Side-chain changes in a minibinder against the ribonuclease VapC

Our target is VapC, a ribonuclease from Actinomycetes. The site we are looking at spans several helices, short strands and the loops between them, mixing hydrophobic patches with charged side chains.

The target sequence is: MRGILDTSVVIATDVGPLDGELAISAATLAELHFGVLVARGRATRAERLRRLSLLQRRFDALPVDESVAASYGELAAAVVEAGRQPRARTMDLLIAATAHAHSARLYTRNPADLVGLDDLVEVVQA

We start from this 63-residue minibinder: VSDEYRPSGKILWVSEASAPEFFRLFRDLGELMGPDAPNFPNPSPEHFRVILEILAELGRRRQ

Folding the sequences together gives this model.
């Protein structure tokens, strides 16, 4: 069983053990780097960068490649069909598209934010 | 099931062997980023462009 952690799960401090093989999307990695850049104060930014660098020395992220782009198109269409705007959640949809492209479930803290995807991605609250 | 690695030696798919280190490092990072967490899912248009530029740069480095 494969699972993708979305950014909400990645930065949570109270996530229990998850079974199977786990990965993150490059979209999550980009959001984490953004978290470094927006840190208030040089000391906070430096510590966030140091911690992210430790992660990146050991772990990599799944790329947003052509198969993820195709999955994004399918998920965005489902969001429109559900009466929602895909651009309100673009990064979340790229992460979900990574899960779809890899036949993986998506772990999130906020499954309500991903309405309309149930037929395409197994969304699991973590 | 064992980890899946890139040629660089970095872990791409994390199995039980590396899951404890994986979650420990993310918990440590999450404690440092928690105050900014509400901003991640809903960036402003300016912030979104910066995130996309970071994502594009990450893709270039993997090639």
């Amino acid at each position: 069983m494969r699972g993708i952690l979305d950014t909400s799960v990645v930065i949570a401090t109270d996530v229990g053990p998850l079974d199977g093989e786990l990965a993150i999307s490059a979209a999550t990695l980009a959001e984490l780097h953004f978290g470094v850049l927006v840190a208030r104060g040089r000391a906070t930014r430096a510590e966030r960068l140091r911690r992210l660098s430790l992660l990146q020395r050991r772990f990599d992220a799944l790329p947003v490649d052509e198969s993820v782009a195709a999955s994004y198109g399918e998920l965005a269409a489902a969001v429109v069909e559900a009466g929602r705007q895909p651009r309100a959640r673009t990064m979340d949809l790229l992460i979900a598209a990574t899960a779809h492209a890899h036949s993986a479930r998506l772990y999130t803290r906020n499954p309500a934010d991903l309405v309309g995807l149930d037929d395409l991605v197994e969304v699991v609250q973590a | 099931v064992s980890d899946e690695y890139r040629p660089s030696g970095k872990i791409l798919w994390v199995s039980e062997a590396s899951a404890p280190e994986f979650f420990r490092l993310f918990r440590d990072l999450g404690e440092l980023m928690g105050p900014d967490a509400p901003n991640f899912p809903n960036p402003s248009p300016e912030h979104f462009r910066v995130i996309l530029e970071i994502l594009a740069e990450l893709g270039r480095r993997r090639q």

Every structure here is modeled, and every statement about binding is a prediction drawn from those models, with nothing measured.

The binder's second strand pairs with the target backbone at Leu22, Arg58 and Asp60, while its three helices cover the neighboring surface. Each variant is made from the best design so far and compared with it.

We begin by changing phenylalanine 26 to leucine, in the binder's first helix, and the variant ranks better. Phenylalanine lies against target Val10, Ile24 and Leu55; leucine keeps Val10 and Leu55, and binder Phe22 now reaches target Leu55 too. A smaller hydrophobic side chain may let its neighbors settle more comfortably. We carry this change forward.

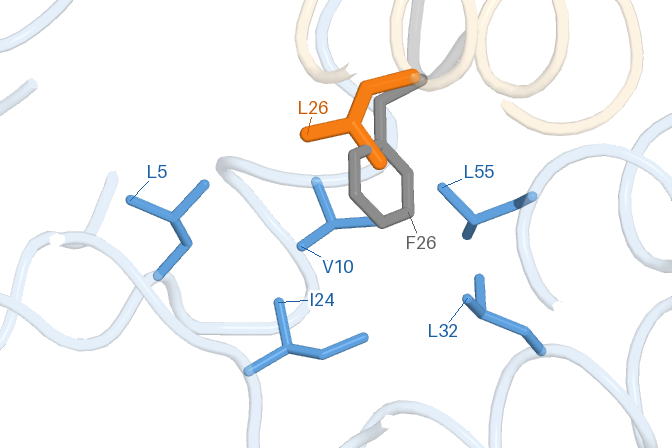
Phenylalanine 26 to leucine near target Val10, Ile24 and Leu55, with the old side chain gray, the new one orange and target residues blue. Throughout, dashed lines are the polar contacts of just the one model drawn; the discussion ignores those that don't recur across predictions.

In the third helix, changing phenylalanine 48 to glutamine is predicted to improve binding. The ring rests on target Thr90 and Met91. Glutamine stays against Thr90, hydrogen bonding to its side chain and to the backbone of target Arg87 and Thr90, while binder Leu52 comes onto Thr90 and Met91. The amide probably satisfies polar groups that a ring can only cover. We keep Gln48.

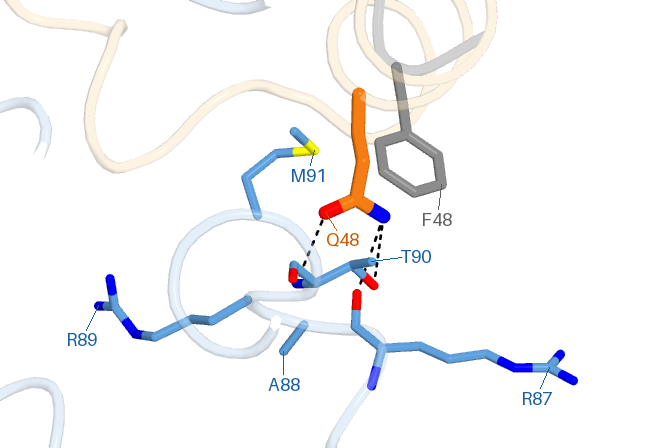
Phenylalanine 48 to glutamine, beside target Arg87 through Met91.

Next we change lysine 10 to tyrosine in the second strand and aspartate 36 to leucine in a loop, and the ranking is about the same. Lysine's hydrogen bond to the target Gln56 backbone goes, leaving tyrosine against target Arg58. Leu36 trades a salt bridge with target Arg48 for contact with Gly35 and Val38. Gains and losses may cancel, and neither change is kept.

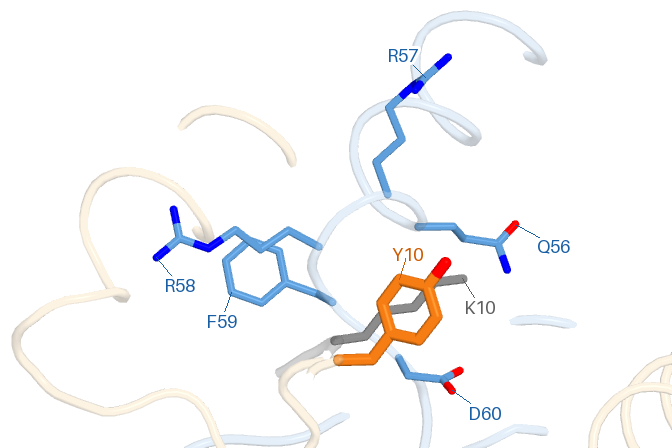
Lysine 10 to tyrosine, beside target Gln56 through Asp60.

With arginine 6 to serine, in the first strand, the design is expected to be a stronger binder. Arginine forms a salt bridge with target Asp60, and serine hydrogen bonds to the same residue. Binder Lys10 also comes against target Phe59. A short polar side chain may fit more easily here, especially as binder Arg62 already offers Asp60 a positive charge. Ser6 stays.

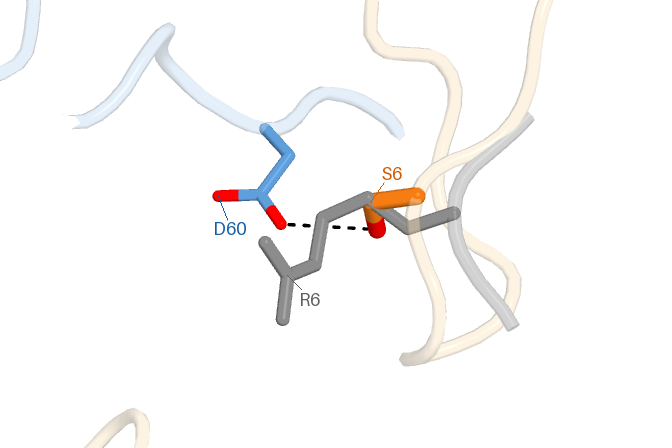
Arginine 6 to serine, with target Asp60.

Combining leucine 12 to isoleucine in the second strand with leucine 25 to alanine in the first helix leaves predicted binding essentially unchanged. Isoleucine covers target Asp60, Ala61 and Leu62 just as leucine does. Alanine gives up target Leu54 and Phe59 and only grazes Leu55, suggesting that position 25 needs little bulk. We set the pair aside.

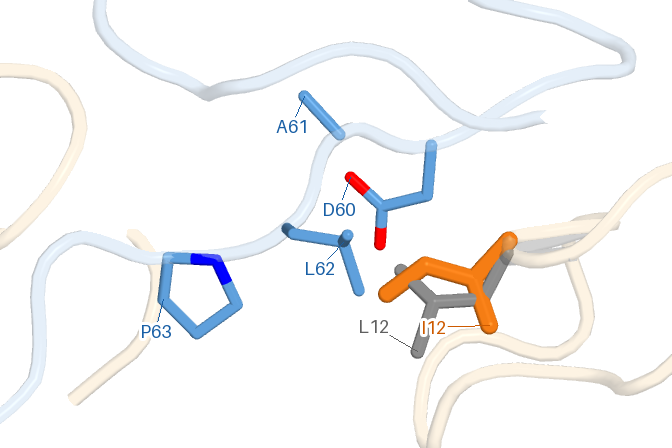
Leucine 12 to isoleucine, beside target Asp60 through Pro63.

Now take isoleucine 11 to methionine in the second strand with leucine 29 to valine in the first helix: this variant ranks worse. Methionine preserves the backbone pairing with target Arg58 and Asp60, but binder Leu12 loses target Ala61 and binder Val14 loses target Leu22. The shorter Val29 still meets target Leu32 and Arg51 but no longer reaches Leu52. Either change could loosen the fit, and both are dropped.

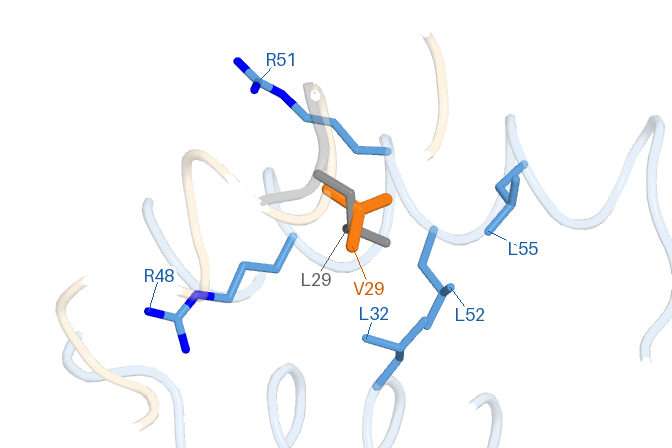
Leucine 29 to valine, among target Leu32, Arg51 and Leu52.

Changing lysine 10 to arginine makes no real difference to the ranking. Arginine retains the hydrogen bond to the target Gln56 backbone and adds a salt bridge with target Asp60. That aspartate already has partners, which may be why another adds little. Lys10 remains.

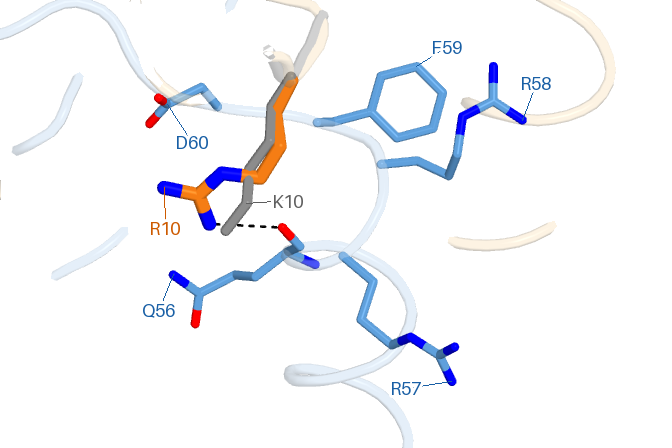
Lysine 10 to arginine, alongside target Gln56 through Asp60.

In the third helix, isoleucine 51 to serine ranks about level with the best design so far. Isoleucine touches target Ala30, Glu31, Phe34 and Met91, whereas serine keeps only Met91, and binder Gln48 loses some of its hold on target Thr90. The contacts do not explain why this is tolerated. We retain Ile51.

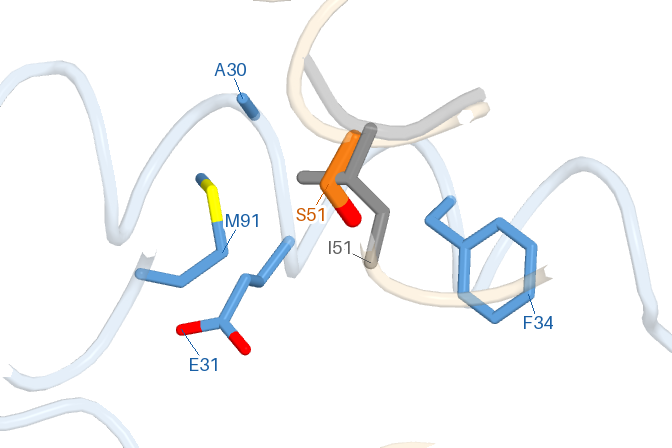
Isoleucine 51 to serine, with target Ala30, Glu31, Phe34 and Met91.

When we change phenylalanine 40 to isoleucine, in the second helix, the variant is predicted to bind better. The ring spans target Thr7, Ile11, Glu31 and Gly35, while isoleucine here meets just Glu31. Nearby, binder Met33 gains a backbone hydrogen bond with target Arg48, and binder Asp36 closes against that arginine. The benefit may come from how the surrounding segment settles. Ile40 goes forward.

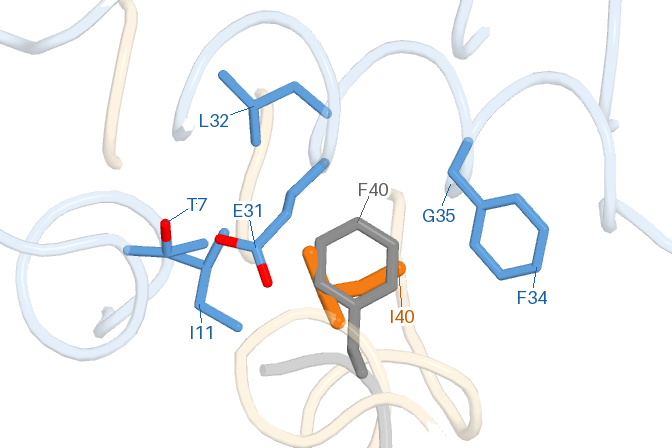
Phenylalanine 40 to isoleucine, near target Thr7, Ile11, Glu31 and Gly35.

Together, leucine 25 to valine in the first helix and proline 41 to leucine in the second rank better. Valine keeps target Leu55 and lets go of Leu54 and Phe59. Leu41 sits on target Thr7, Ser8 and Ile11, as proline does, and its backbone now hydrogen bonds to target Arg89. Removing proline's ring may free the backbone to make that bond, though we cannot separate the two contributions. Both changes are kept.

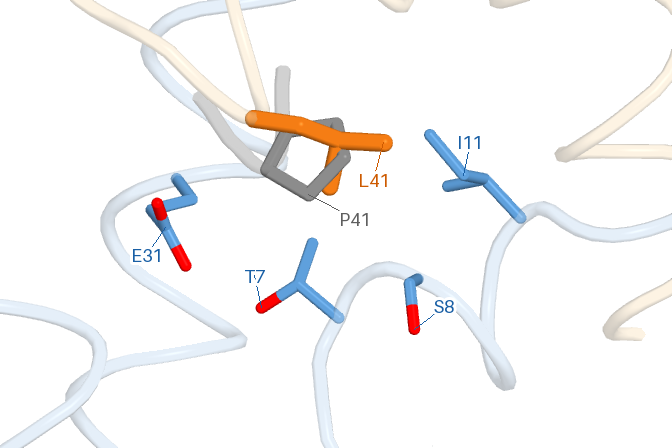
Proline 41 to leucine, beside target Thr7, Ser8 and Ile11.

In the loop between the strands, serine 8 to lysine is predicted to leave binding much as it is. Serine hydrogen bonds to target Asp60, while lysine finds no lasting partner on the target. That bond appears dispensable, but we have no reason to replace Ser8.

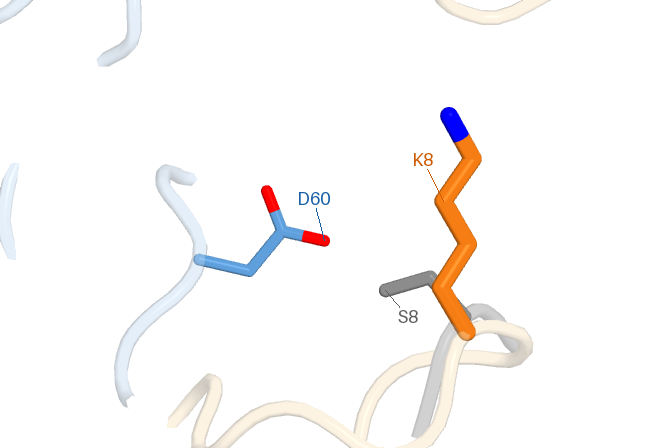
Serine 8 to lysine, with target Asp60.

Back in the first helix, phenylalanine 23 to lysine ranks about the same. The ring lies against target Leu5, Leu22 and the loop from Val15 to Leu18, whereas lysine merely brushes that loop. Binder Phe22 shifts from target Leu5 to Leu22, but the contacts give no clear reason why so much lost packing costs so little. Phe23 stays.

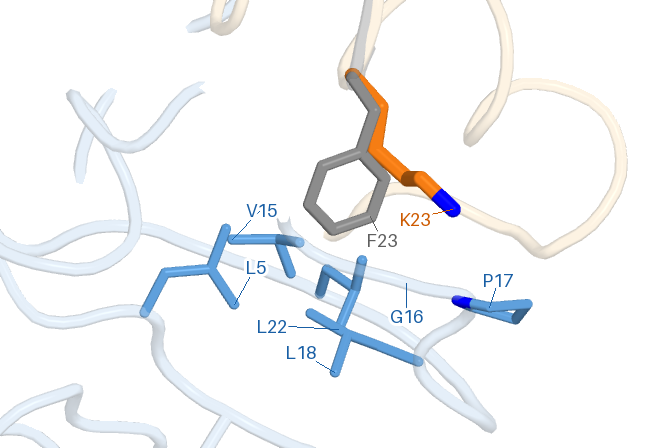
Phenylalanine 23 to lysine, near target Leu5, Val15 through Leu18, and Leu22.

With histidine 47 to glutamine, in the third helix, expected binding is similar. Both side chains lean on target Phe34, so this contact does not seem to require a ring. We continue with His47.

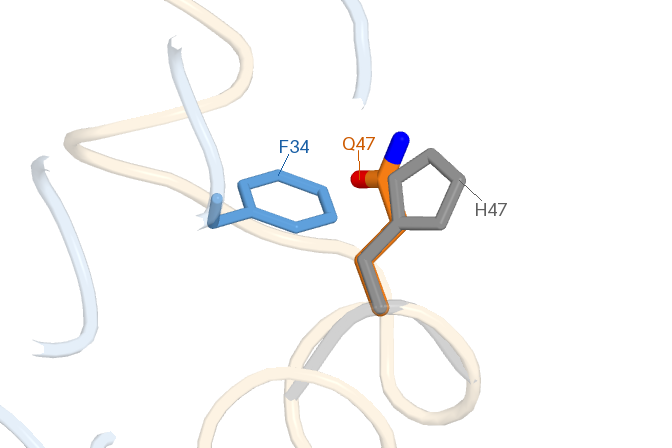
Histidine 47 to glutamine, beside target Phe34.

Changing arginine 27 to aspartate reverses a charge on the first helix, and the ranking hardly moves. Either residue touches target Thr13, an uncharged neighbor that plausibly has little preference between them. The change is not adopted.

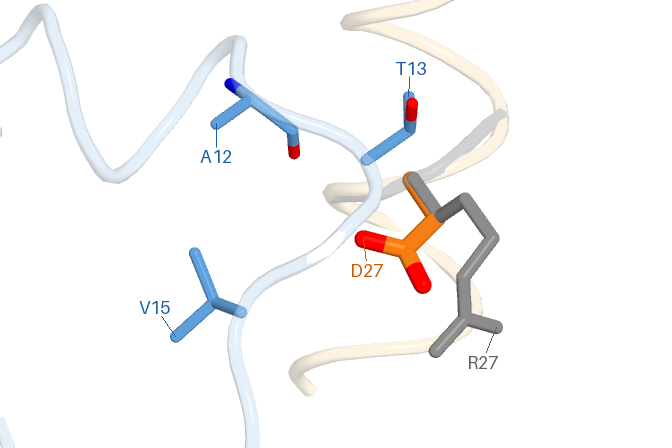
Arginine 27 to aspartate, near target Ala12, Thr13 and Val15.

In the second helix, we change isoleucine 40 to aspartate, and the variant is predicted to bind far worse. In the best design so far, isoleucine rests on target Glu31 and Gly35. Aspartate instead meets target Val38 and forms a salt bridge with Arg48, while binder Asp36 loses contact with Val38. A carboxylate is probably costly to bury beside the target's acidic Glu31, and may push this segment out of place despite the new salt bridge. We keep Ile40.

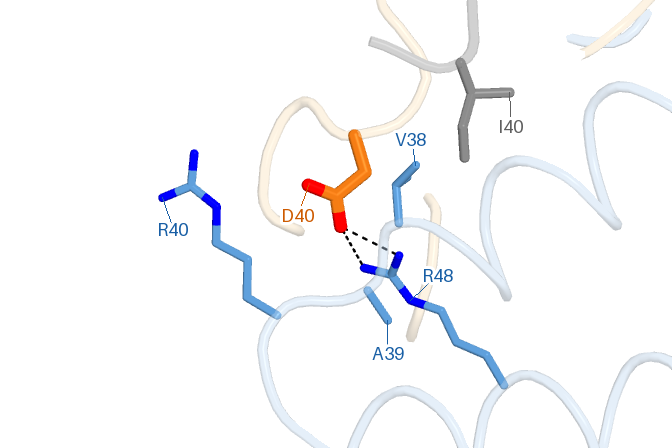
Isoleucine 40 to aspartate, with the old binder overlaid on the new pose, near target Val38, Arg40 and Arg48.

On its own, leucine 12 to isoleucine gives much the same ranking. Contacts with target Asp60, Ala61 and Leu62 again persist, suggesting that either isomer suits this strand position. Leu12 remains.

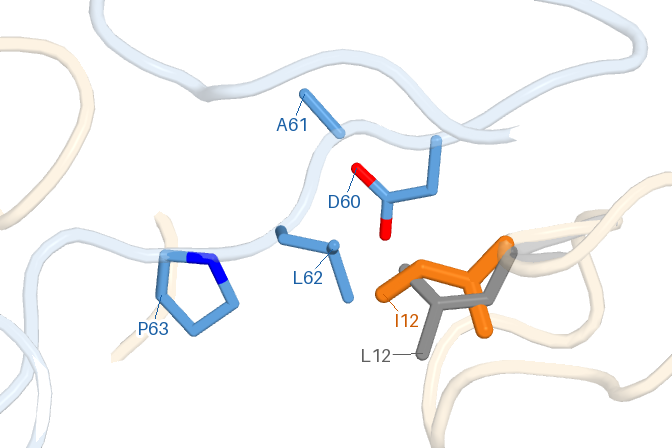
Leucine 12 to isoleucine, with target Asp60, Ala61 and Leu62.

In the first helix, aspartate 28 to alanine is predicted neither to improve nor to impair binding appreciably. Aspartate's salt bridge with target Arg51 gives way to packing and a backbone hydrogen bond with the same arginine. Binder Glu31 takes over the salt bridge, which may compensate. We stay with Asp28.

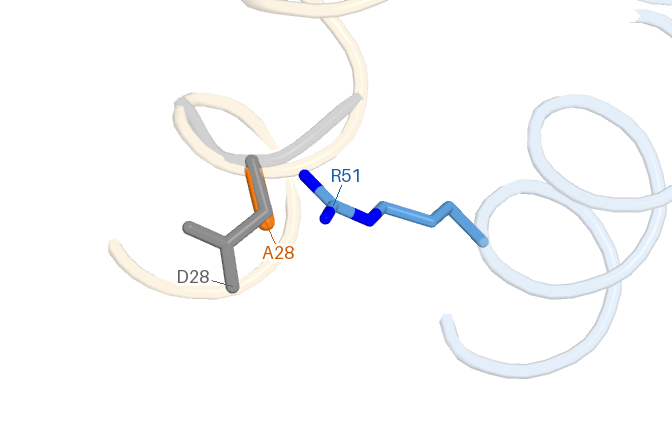
Aspartate 28 to alanine, beside target Arg51.

Changing leucine 52 to phenylalanine, in the third helix, yields a variant that ranks about equally. Both residues cover target Thr90 and Met91. Binder Leu55 gains contact with Met91 while binder Gln48 loses its hydrogen bond to the Thr90 side chain, possibly an even trade. We retain Leu52.

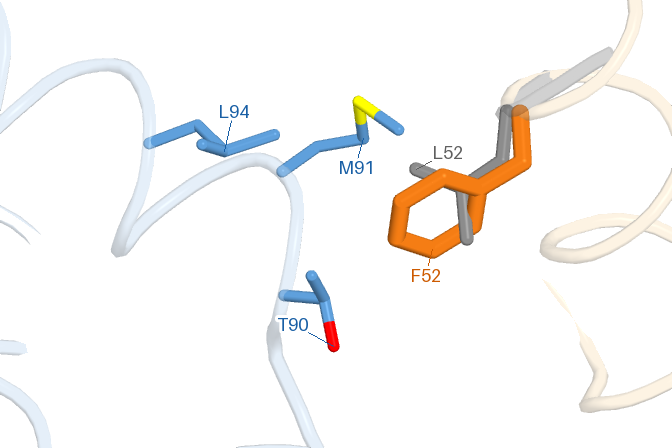
Leucine 52 to phenylalanine, near target Thr90, Met91 and Leu94.

The best design overall therefore carries arginine 6 to serine, leucine 25 to valine, phenylalanine 26 to leucine, phenylalanine 40 to isoleucine, proline 41 to leucine and phenylalanine 48 to glutamine. It ranks far better than the start, and its interface is predicted with confidence.

Its sequence is: VSDEYSPSGKILWVSEASAPEFFRVLRDLGELMGPDAPNILNPSPEHQRVILEILAELGRRRQ

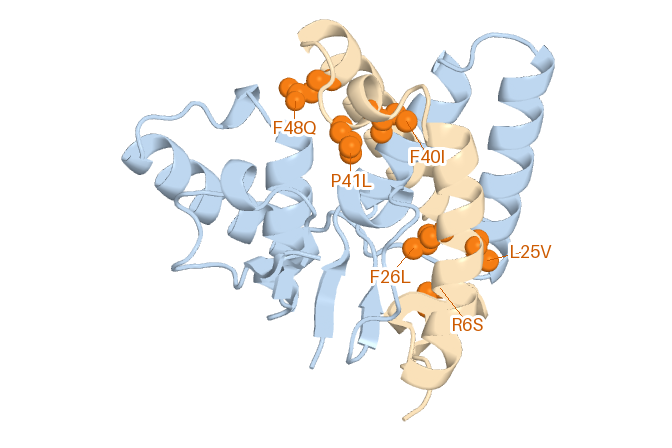
The whole final complex, with the target pale blue, the binder pale orange and side chains that differ from the start as orange spheres.

So what does VapC want from a binder? The modeled interface rests on a strand paired through binder Ile11 and Val14, with Trp13 spread across the target's strands. Hydrophobic helix faces complete it: binder Phe22, Leu26, Leu29 and Met33 around target Leu32 and Leu55, and binder Ile54, Leu55 and Leu58 around target Ala30. Many of these positions are never varied, so we infer their importance from contacts alone.

On the binder, the predictions favor aliphatic side chains over phenylalanine at 26 and 40, a small hydrogen-bonding residue at 6, and an amide at 48 that can reach the target backbone. They favor Val25 and Leu41 as a pair. They tolerate the substitutions tried at 8, 10, 12, 23, 27, 28, 47, 51 and 52, though that does not show that all could change at once.

They argue against combining Met11 with Val29, and most strongly against aspartate at 40. On this surface, the predictions favor a side chain whose size and polarity suit its surroundings over one that simply adds bulk or another salt bridge.